# A nanobody against a bleomycin resistance family protein

The target is a bleomycin resistance family protein from Bacteria candidate phyla: MTKLTGITTELMVDDMEKSIDFYREVLGFKIILSEPKSDPFFVILQNGKVDLMLYQRKQFAEEIPSFKKIPVGGSIALYIGVENITSFFDDIKSKVKIIQPLHKTGYGSVEFSCEDYNGYLLMFHEGN

The starting nanobody, numbered sequentially along its chain, is: EVQLVESGGGLVQAGGSLRLSCVASGITISSNIMAWYRQPPGNERDWVATIYHGRPIYADSVKGRFTVSRDNAKNTLYLQMNSLEPEDTATYYCWDYDAEIWGQGTLVTVSS

This is the structural model for those sequences.
């Protein structure tokens, strides 16, 4: 019986520099890999236990040609656990496009959501 | 002692192939972010390829010609280099991002 062993998020981006700036400056991620060192097209970002790969459209489309014309952002949401969500929300709410403001769910969590620079939906939660 | 040891370098004609190995000891590399870099004579180290959770990423200059892979049973990272060009002449190093260590390097010389 086949057992899946993991998943790693890889997001296509059009503007690597601005995408990095958003995750670093607004969401507190660190660059753990950036290649090439100057003008990277591939970056791994980390905050706590959360890893994200960012991959520039040009190089990604060389691997998967259909990505050349597909818009960044899409019908996907990243559901991200966070500590101290109220303080986090207060720190970033004026710096991002809020989609759902901070609220309590019916199943015991507190959540809010925003878009990243590319329009990818980020849903933050604490308590579940 | 934690060590990375590269091997498989040598002299090869343009258009030829070589396979480099990087054997790790003192650490297990199966989940680590690993990379190949190269240092051409008189120049700085340049990135060649990275493998992250089995996902390989290549510098544009080697894409399509080089393949990075890992054999967990042998605790070894590989670089298969095909269609070699004189511009590929360099000392090749492996790097472990998690352990933050380099190997000692293996020299590849590609003659025209």
């Amino acid at each position: 019986m086949t057992k899946l062993t993991g998943i790693t998020t890889e997001l296509m981006v059009d503007d690597m520099e601005k995408s990095i700036d958003f995750y670093r400056e607004v969401l507190g991620f660190k660059i753990i890999l950036s290649e090439p060192k100057s003008d990277p097209f591939f970056v791994i970002l980390q905050n706590g236990k959360v890893d994200l790969m960012l991959y520039q459209r040009k190089q990604f489309a060389e691997e998967i040609p259909s990505f050349k014309k597909i818009p960044v952002g899409g019908s996907i949401a990243l559901y991200i656990g966070v500590e101290n969500i109220t303080s986090f929300f207060d720190d970033i709410k004026s710096k991002v496009k809020i989609i759902q403001p901070l609220h309590k769910t019916g199943y015991g969590s507190v959540e809010f959501s925003c878009e990243d620079y590319n329009g990818y939906l980020l849903m933050f939660h604490e308590g579940n | 002692e934690v060590q990375l040891v590269e091997s498989g370098g040598g002299l090869v004609q343009a258009g030829g192939s070589l396979r480099l190995s990087c054997v790790a000891s003192g650490i297990t590399i199966s989940s680590n972010i690993m990379a190949w870099y190269r240092q051409p004579p008189g120049n700085e180290r340049d990135w060649v390829a990275t493998i992250y959770h089995g996902r390989p990423i290549y510098a544009d200059s080697v894409k399509g010609r080089f393949t990075v892979s890992r054999d967990n049973a042998k605790n070894t990272l590989y670089l298969q280099m095909n269609s070699l060009e004189p511009e590929d002449t360099a000392t090749y190093y492996c790097w472990d991002y998690d352990a933050e260590i380099w190997g000692q390097g293996t020299l590849v010389t590609v003659s025209s």

All structures and binding outcomes here are computational estimates, and none has been measured.

## CDR2 and its neighbours

The first step swaps the binder's Tyr52 to Phe and Tyr58 to Phe. Tyr52 rests against target Thr8, Ile44 and Met53 and hydrogen-bonds to Asp51, while Tyr58 only grazes target Phe41. As far as predicted binding goes, the pair is neutral, and the starting design remains the running best. Phe52 keeps the packing and lies against Asp51 without the hydrogen bond, suggesting that the ring matters more than its hydroxyl. Elsewhere, binder Tyr97 trades target Leu33 and Glu35 for Ile32.

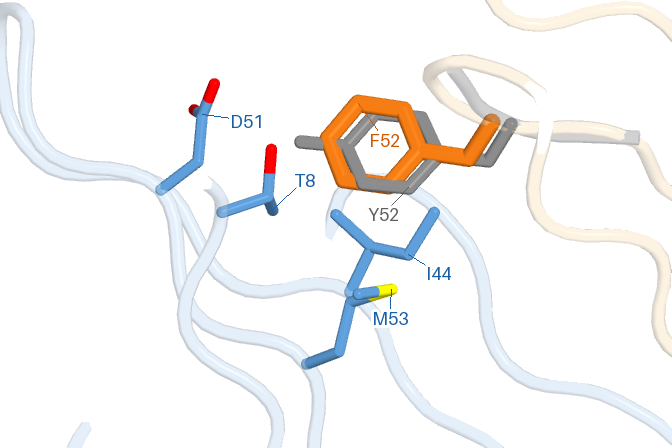
Tyr52 to Phe, with the old side chain gray, the new one orange, and target Thr8, Ile44, Asp51 and Met53 blue. Dashes in these pictures mark polar contacts in a single prediction; the discussion ignores those that don't recur across predictions.

Binder Pro56, which lightly brushes target Glu63, is swapped to Leu. This yields a binder predicted to grip the target more firmly, and it becomes the running best. Leu56 has no lasting contact with the target, so contacts do not explain the gain. Removing proline's backbone constraint may let the loop settle more comfortably.

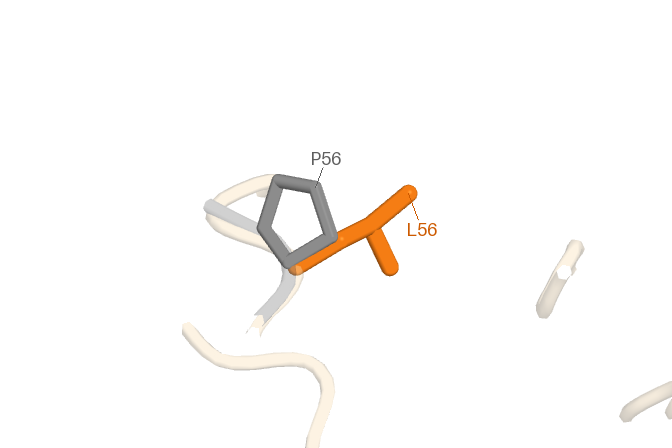
Pro56 to Leu, with no target residue near enough to draw.

The next step swaps Ile33 to Leu, Thr50 to Ala and Arg55 to Glu. Binder Ile33 skims target Ile32, Leu33 and Ile44, and Thr50 leans on target Leu33. Arg55 lies against target Glu10 and Tyr55 and forms salt bridges with Glu10 and Glu63. On this prediction, the swaps would make binding much weaker, and they are dropped. No reliable bound arrangement emerges. Placing a carboxylate between target glutamates is a plausible cause, though this step does not isolate it.

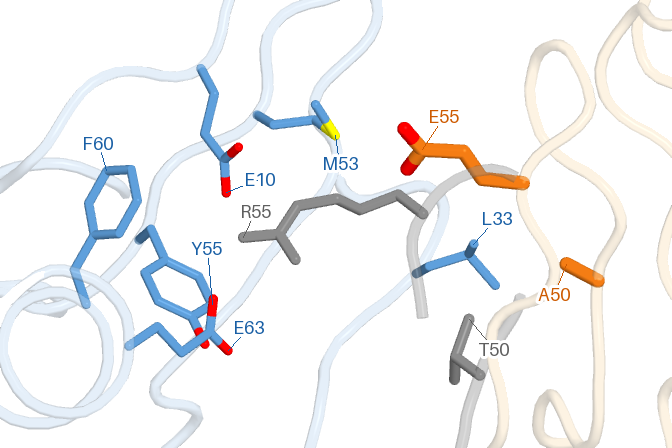
Arg55 to Glu and Thr50 to Ala, with target Glu10, Leu33, Tyr55 and Glu63.

Arg55 to Ser, made alone, puts a small polar group in place of the side chain that bridges to those glutamates. Introduced into the binder, it gives a predicted affinity that is severely compromised. The complex cannot be modelled with confidence. Serine brings no repelling charge, so losing arginine's charge and reach appears to be enough.

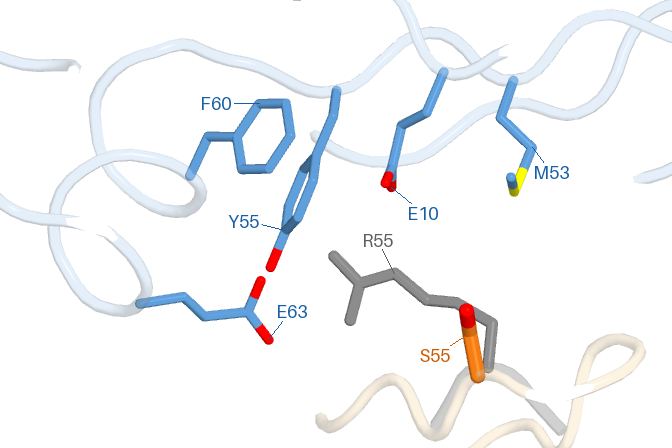
Arg55 to Ser, laid onto the earlier design's pose, with target Glu10, Tyr55 and Glu63.

Ile33 to Leu and Arg55 to Asn now come with Ile57 to Leu. Binder Ile57 sits against an aromatic patch of target Phe41, Phe42 and Tyr55. For predicted binding, the combination is strongly detrimental. The binder finds no dependable placement. The missing arginine could account for that, leaving the effect of either leucine unknown.

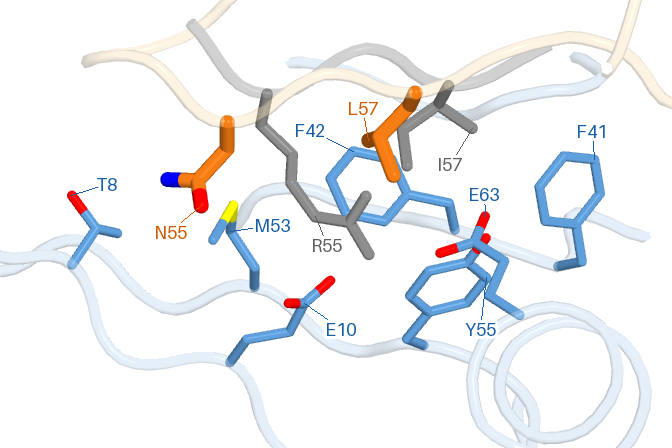
Arg55 to Asn and Ile57 to Leu, with target Glu10, Phe41, Phe42, Tyr55 and Glu63.

Tyr58 to Phe returns on its own, at a position that just reaches target Phe41. It yields a binder expected to grip about as firmly as the running best, and it is not carried forward. Phe58 makes the same glancing contact, so the hydroxyl seems to contribute little.

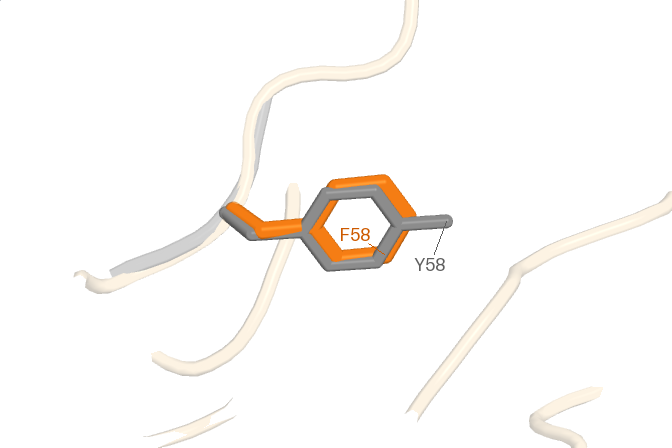
Tyr58 to Phe, with no target residue close enough to show.

The following step swaps Ser31 to Asp, His53 to Lys and Leu56 to Lys. His53 grazes target Thr8, and the other two have no steady partner. On this prediction, binding would be little different, and the running best stands. Lys53 forms a salt bridge with target Asp51, binder Tyr37 gains a hydrogen bond to target Lys37, and Arg55 meets target Met53, while Tyr52 leaves Thr8. The new contacts may be worth little, or the accompanying changes may offset them.

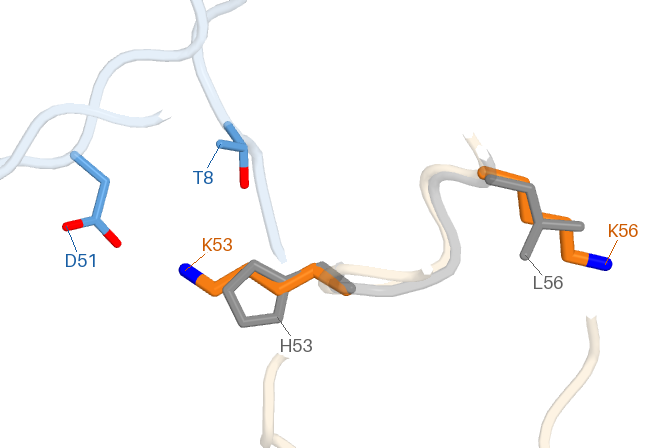
His53 to Lys and Leu56 to Lys, with target Thr8 and Asp51.

His53 to Asn, Ile57 to Phe and Tyr58 to Met are made together. Of the old residues, only Ile57 is closely engaged, against the target's aromatic patch. The swaps give a computed affinity that is badly compromised, with no trustworthy model of the complex even though Arg55 remains. A phenyl ring may be too bulky for the space that isoleucine fills, but the other swaps could share the blame.

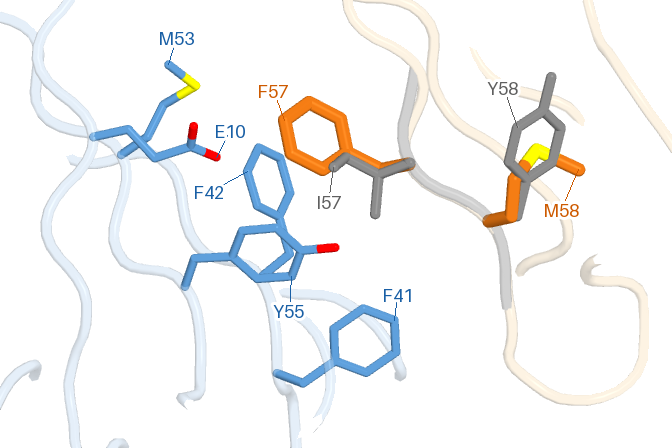
Ile57 to Phe and Tyr58 to Met, laid onto the earlier design's pose, with target Phe41, Phe42 and Tyr55.

Arg55 to Ala trims the partner of target Glu10 and Glu63 to a methyl group. As far as modelled binding goes, this is highly detrimental. No convincing bound structure results. Alanine fares like serine, which suggests that a small side chain, polar or not, cannot serve this acidic site.

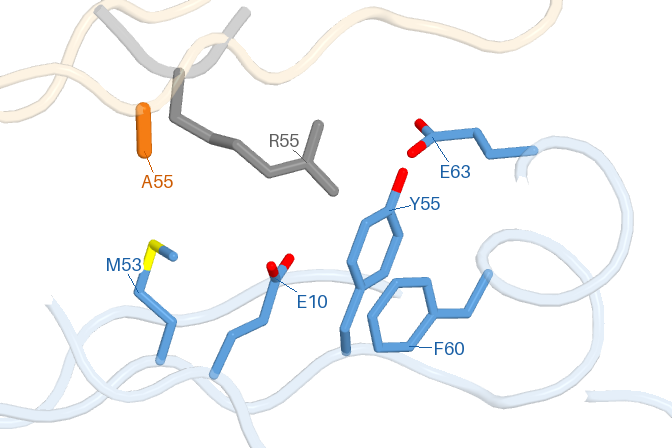
Arg55 to Ala, with target Glu10, Met53, Tyr55, Phe60 and Glu63.

Tyr52 to Lys replaces the ring that lies on target Thr8, Ile44 and Met53 and hydrogen-bonds to Asp51. The resulting binder is predicted to grip less firmly than the running best. Lys52 forms a salt bridge with Asp51 and keeps Thr8 and Met53, but gives up Ile44, which binder Ile33 now contacts. Binder Tyr97 also loses its hydrogen bond to target Glu35. Since Phe is tolerated at 52, the likely lesson is that an ion pair does not replace the ring's broad packing surface.

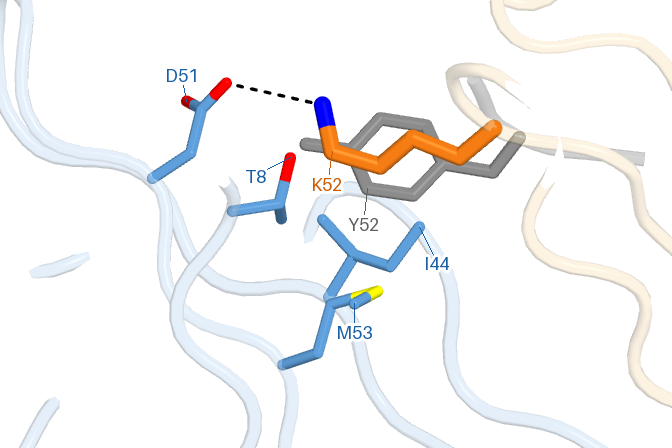
Tyr52 to Lys, with target Thr8, Ile44, Asp51 and Met53.

## The three loops across the target's strands

Ile33 to Leu and Arg55 to Asn are next joined by Tyr97 to Trp. In CDR3, Tyr97 rests on target Leu33 and hydrogen-bonds to Glu35. On this prediction, the set would make binding far weaker. Binder Leu33 settles against target Ile32, Leu33 and Ile44, but Asn55 touches only target Met53 and Trp97 only target Ile32. Binder Asp60 also loses a hydrogen bond to target Gln59. The lost salt bridges at 55 probably outweigh any benefit from closer packing at 33.

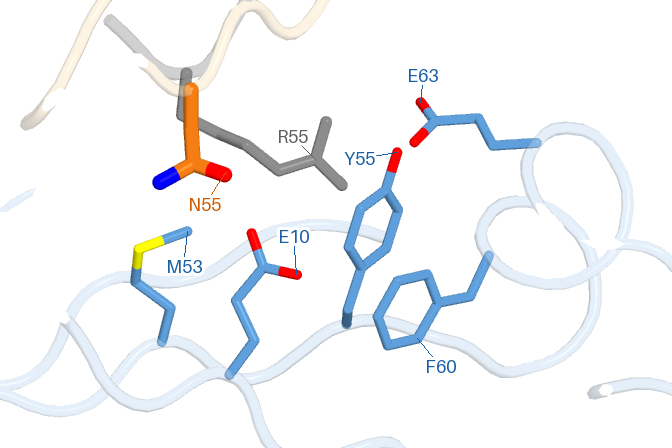
Arg55 to Asn, with target Glu10, Met53, Tyr55, Phe60 and Glu63.

Arg55 to Asn with Ile57 to Phe alters the residues facing the target's glutamates and its aromatic patch. Introduced together, they leave the predicted affinity greatly compromised, and the binder's position is uncertain. Each swap has already appeared in a poorly faring combination, and their effects cannot be separated here.

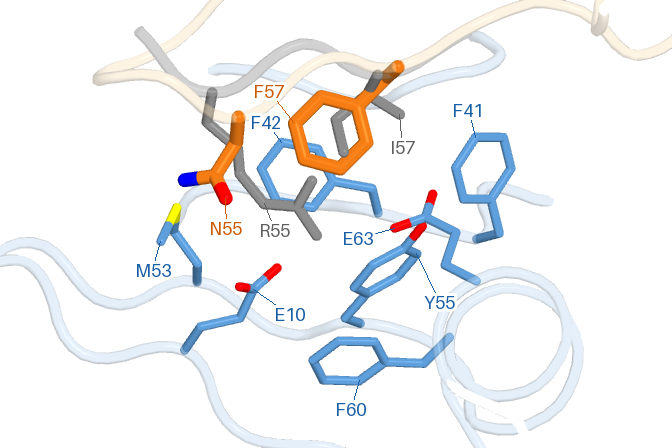
Ile57 to Phe and Arg55 to Asn, with target Glu10, Phe41, Phe42, Tyr55 and Glu63.

Ile33 to Leu is then paired with His53 to Lys. Both old residues make only marginal contact, Ile33 with target Ile32, Leu33 and Ile44, and His53 with target Thr8. For predicted binding, the pair is beneficial, and it joins Leu56 in the running best. Binder Leu33 now nestles against that aliphatic patch, and Lys53 forms a salt bridge with target Asp51. Arg55 gains target Met53, while Tyr52 loses Thr8 and Tyr97 its hydrogen bond to Glu35. Leucine branches farther from the backbone than isoleucine, which may carry its bulk closer to the patch, but the gain belongs to the pair.

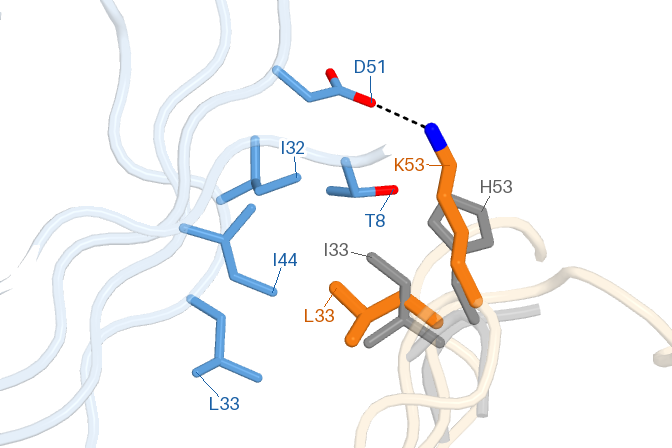
Ile33 to Leu and His53 to Lys, with target Thr8, Ile32, Leu33, Ile44 and Asp51.

Ser31 to Asn, Asp98 to Asn and Glu100 to Asp change CDR1 and CDR3 residues that have no persistent target contact. They yield a binder computed to grip more firmly, and all three are carried forward. The new residues also stay clear of the target, and binder Tyr52 loses its packing against target Met53, so the contacts offer no explanation. Removing a negative charge at 98 might ease the approach to an acidic surface.

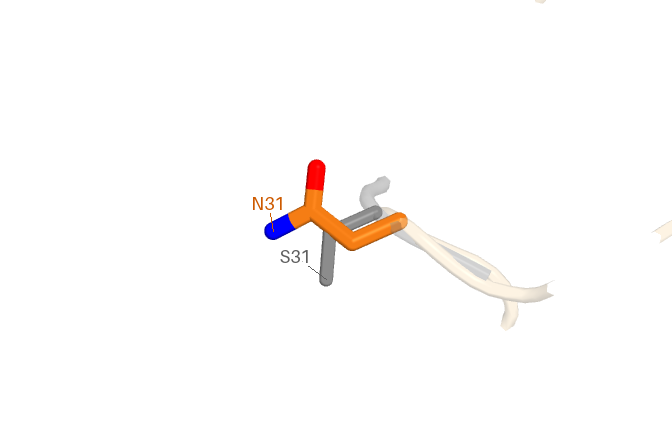
Ser31 to Asn, with no target residue within drawing distance.

Arg55 to Met puts a long, uncharged chain where arginine pairs with target Glu10 and Glu63 and touches Met53. On this prediction, the swap would make binding much weaker. Met55 lies against Glu10 and Met53, and binder Trp95 picks up target Leu33, but the salt bridges are gone. Length and packing apparently cannot stand in for the charged guanidinium group.

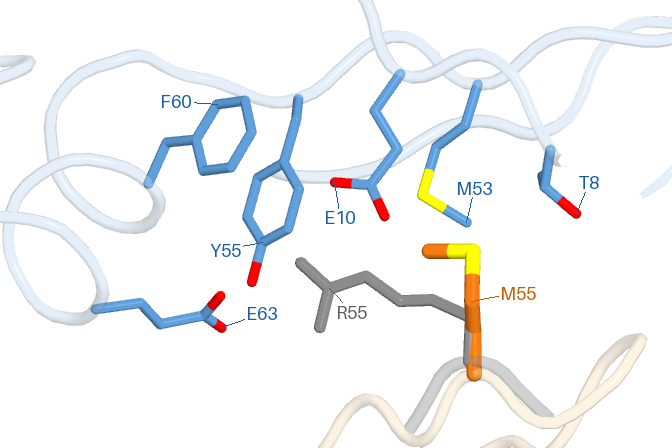
Arg55 to Met, with target Glu10, Met53, Tyr55 and Glu63.

## The rim and the aliphatic and acidic patches

Binder Ala59, in slight contact with target Phe41, is swapped to Ile. The modelled affinity is essentially conserved, and the running best keeps alanine. Ile59 reaches target Pro36, but extra nonpolar contact with this loop seems to add little.

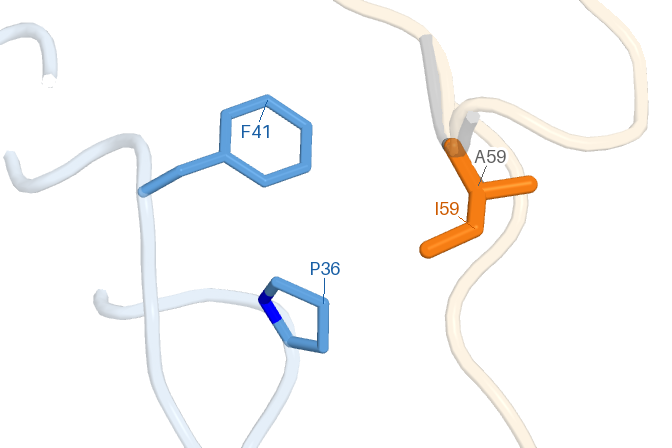
Ala59 to Ile, with target Pro36 and Phe41.

In CDR1, Asn31 to Asp and Asn32 to Arg accompany Leu33 to Ile. Neither asparagine holds a target contact, whereas binder Leu33 covers target Ile32, Leu33 and Ile44. As far as predicted binding goes, the set is detrimental. Asp31 and Arg32 find no partners, and Ile33 keeps Ile32 and Ile44 but loses target Leu33. This fits a preference for leucine's shape, although the new charges may also matter.

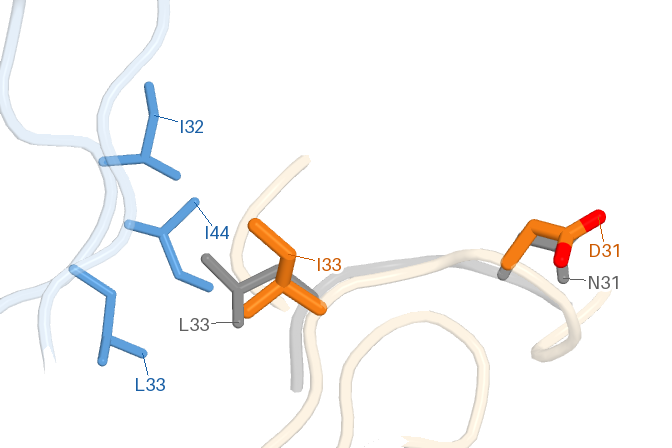
Leu33 to Ile and Asn31 to Asp, with target Ile32, Leu33 and Ile44.

Arg55 to Tyr comes with Tyr97 to Met. Arg55 bridges to the target's glutamates, and Tyr97 by now rests on target Ile32. The swaps yield a binder expected to grip far less firmly than the running best, and its placement is unresolved. Tyrosine, like every other replacement tried at 55, lacks a positive charge, which probably explains the loss. Met97 cannot be judged separately.

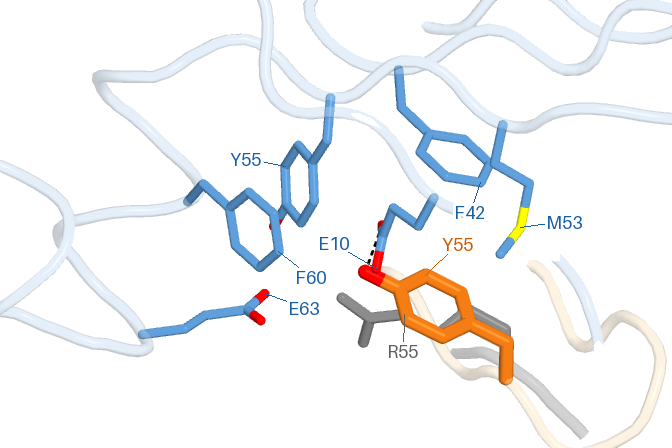
Arg55 to Tyr, with target Glu10, Phe42, Met53, Tyr55 and Glu63.

Leu33 to Glu changes only the binder residue lying on target Ile32, Leu33 and Ile44. On this prediction, it would make binding weaker, and leucine stays. Glu33 makes no stable contact, and binder Tyr52 shifts its packing from target Asp51 to Met53. A carboxylate is costly to strip of water, and this nonpolar patch presumably offers nothing in return.

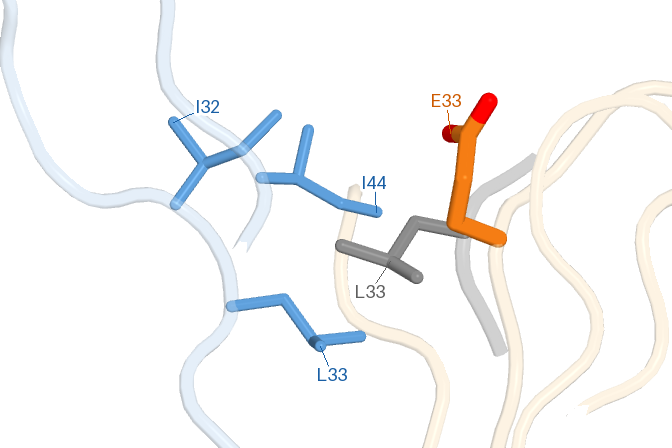
Leu33 to Glu, with target Ile32, Leu33 and Ile44.

## The interface as a whole

The overall best design carries Ser31 to Asn, Ile33 to Leu, His53 to Lys, Pro56 to Leu, Asp98 to Asn and Glu100 to Asp. It is predicted to bind far better than the starting nanobody, and its interface is modelled with confidence.

Its sequence is: EVQLVESGGGLVQAGGSLRLSCVASGITISNNLMAWYRQPPGNERDWVATIYKGRLIYADSVKGRFTVSRDNAKNTLYLQMNSLEPEDTATYYCWDYNADIWGQGTLVTVSS

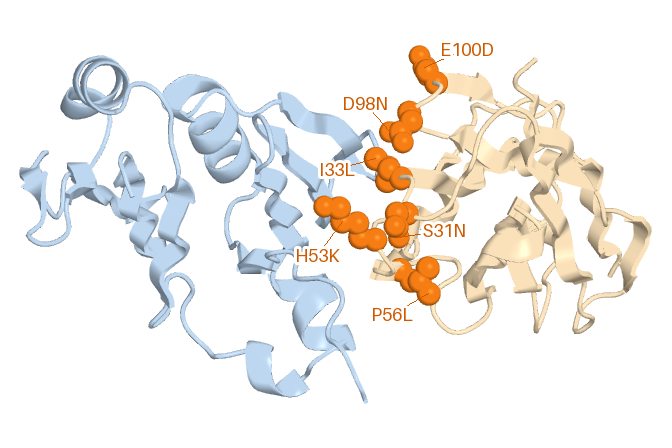
The whole final complex, with the target pale blue, the binder pale orange and the side chains that differ from the start as orange spheres.

Above all, the predictions favor arginine at binder position 55, paired with target Glu10 and Glu63. Ser, Ala and Met each cause a large predicted loss alone, as does every combination containing Glu, Asn or Tyr there. Nearby, they favor an aromatic ring at 52, against target Ile44 and Asp51, and isoleucine at 57, against target Phe41, Phe42 and Tyr55, although 57 is never changed alone. Leucine at 33 on the target's aliphatic patch and lysine at 53 beside target Asp51 are favored together.

The modelled interface also draws on framework residues that no step tests: Tyr37 at target Glu35, Trp47 at target Glu35, Pro36 and Phe41, Asp60 at target Gln59, and Lys63 at target Glu62. Binder Thr50 and Tyr97 add packing against target Leu33 and Ile32, respectively. Away from direct contact, the predictions prefer leucine to proline at 56 and favor Asn31, Asn98 and Asp100 as a group, while Phe58 and Ile59 make little difference.

On these predictions, a designer should avoid giving up Arg55, trading the ring at 52 for lysine, or putting an acid at 33, and should be wary of extra bulk at 57.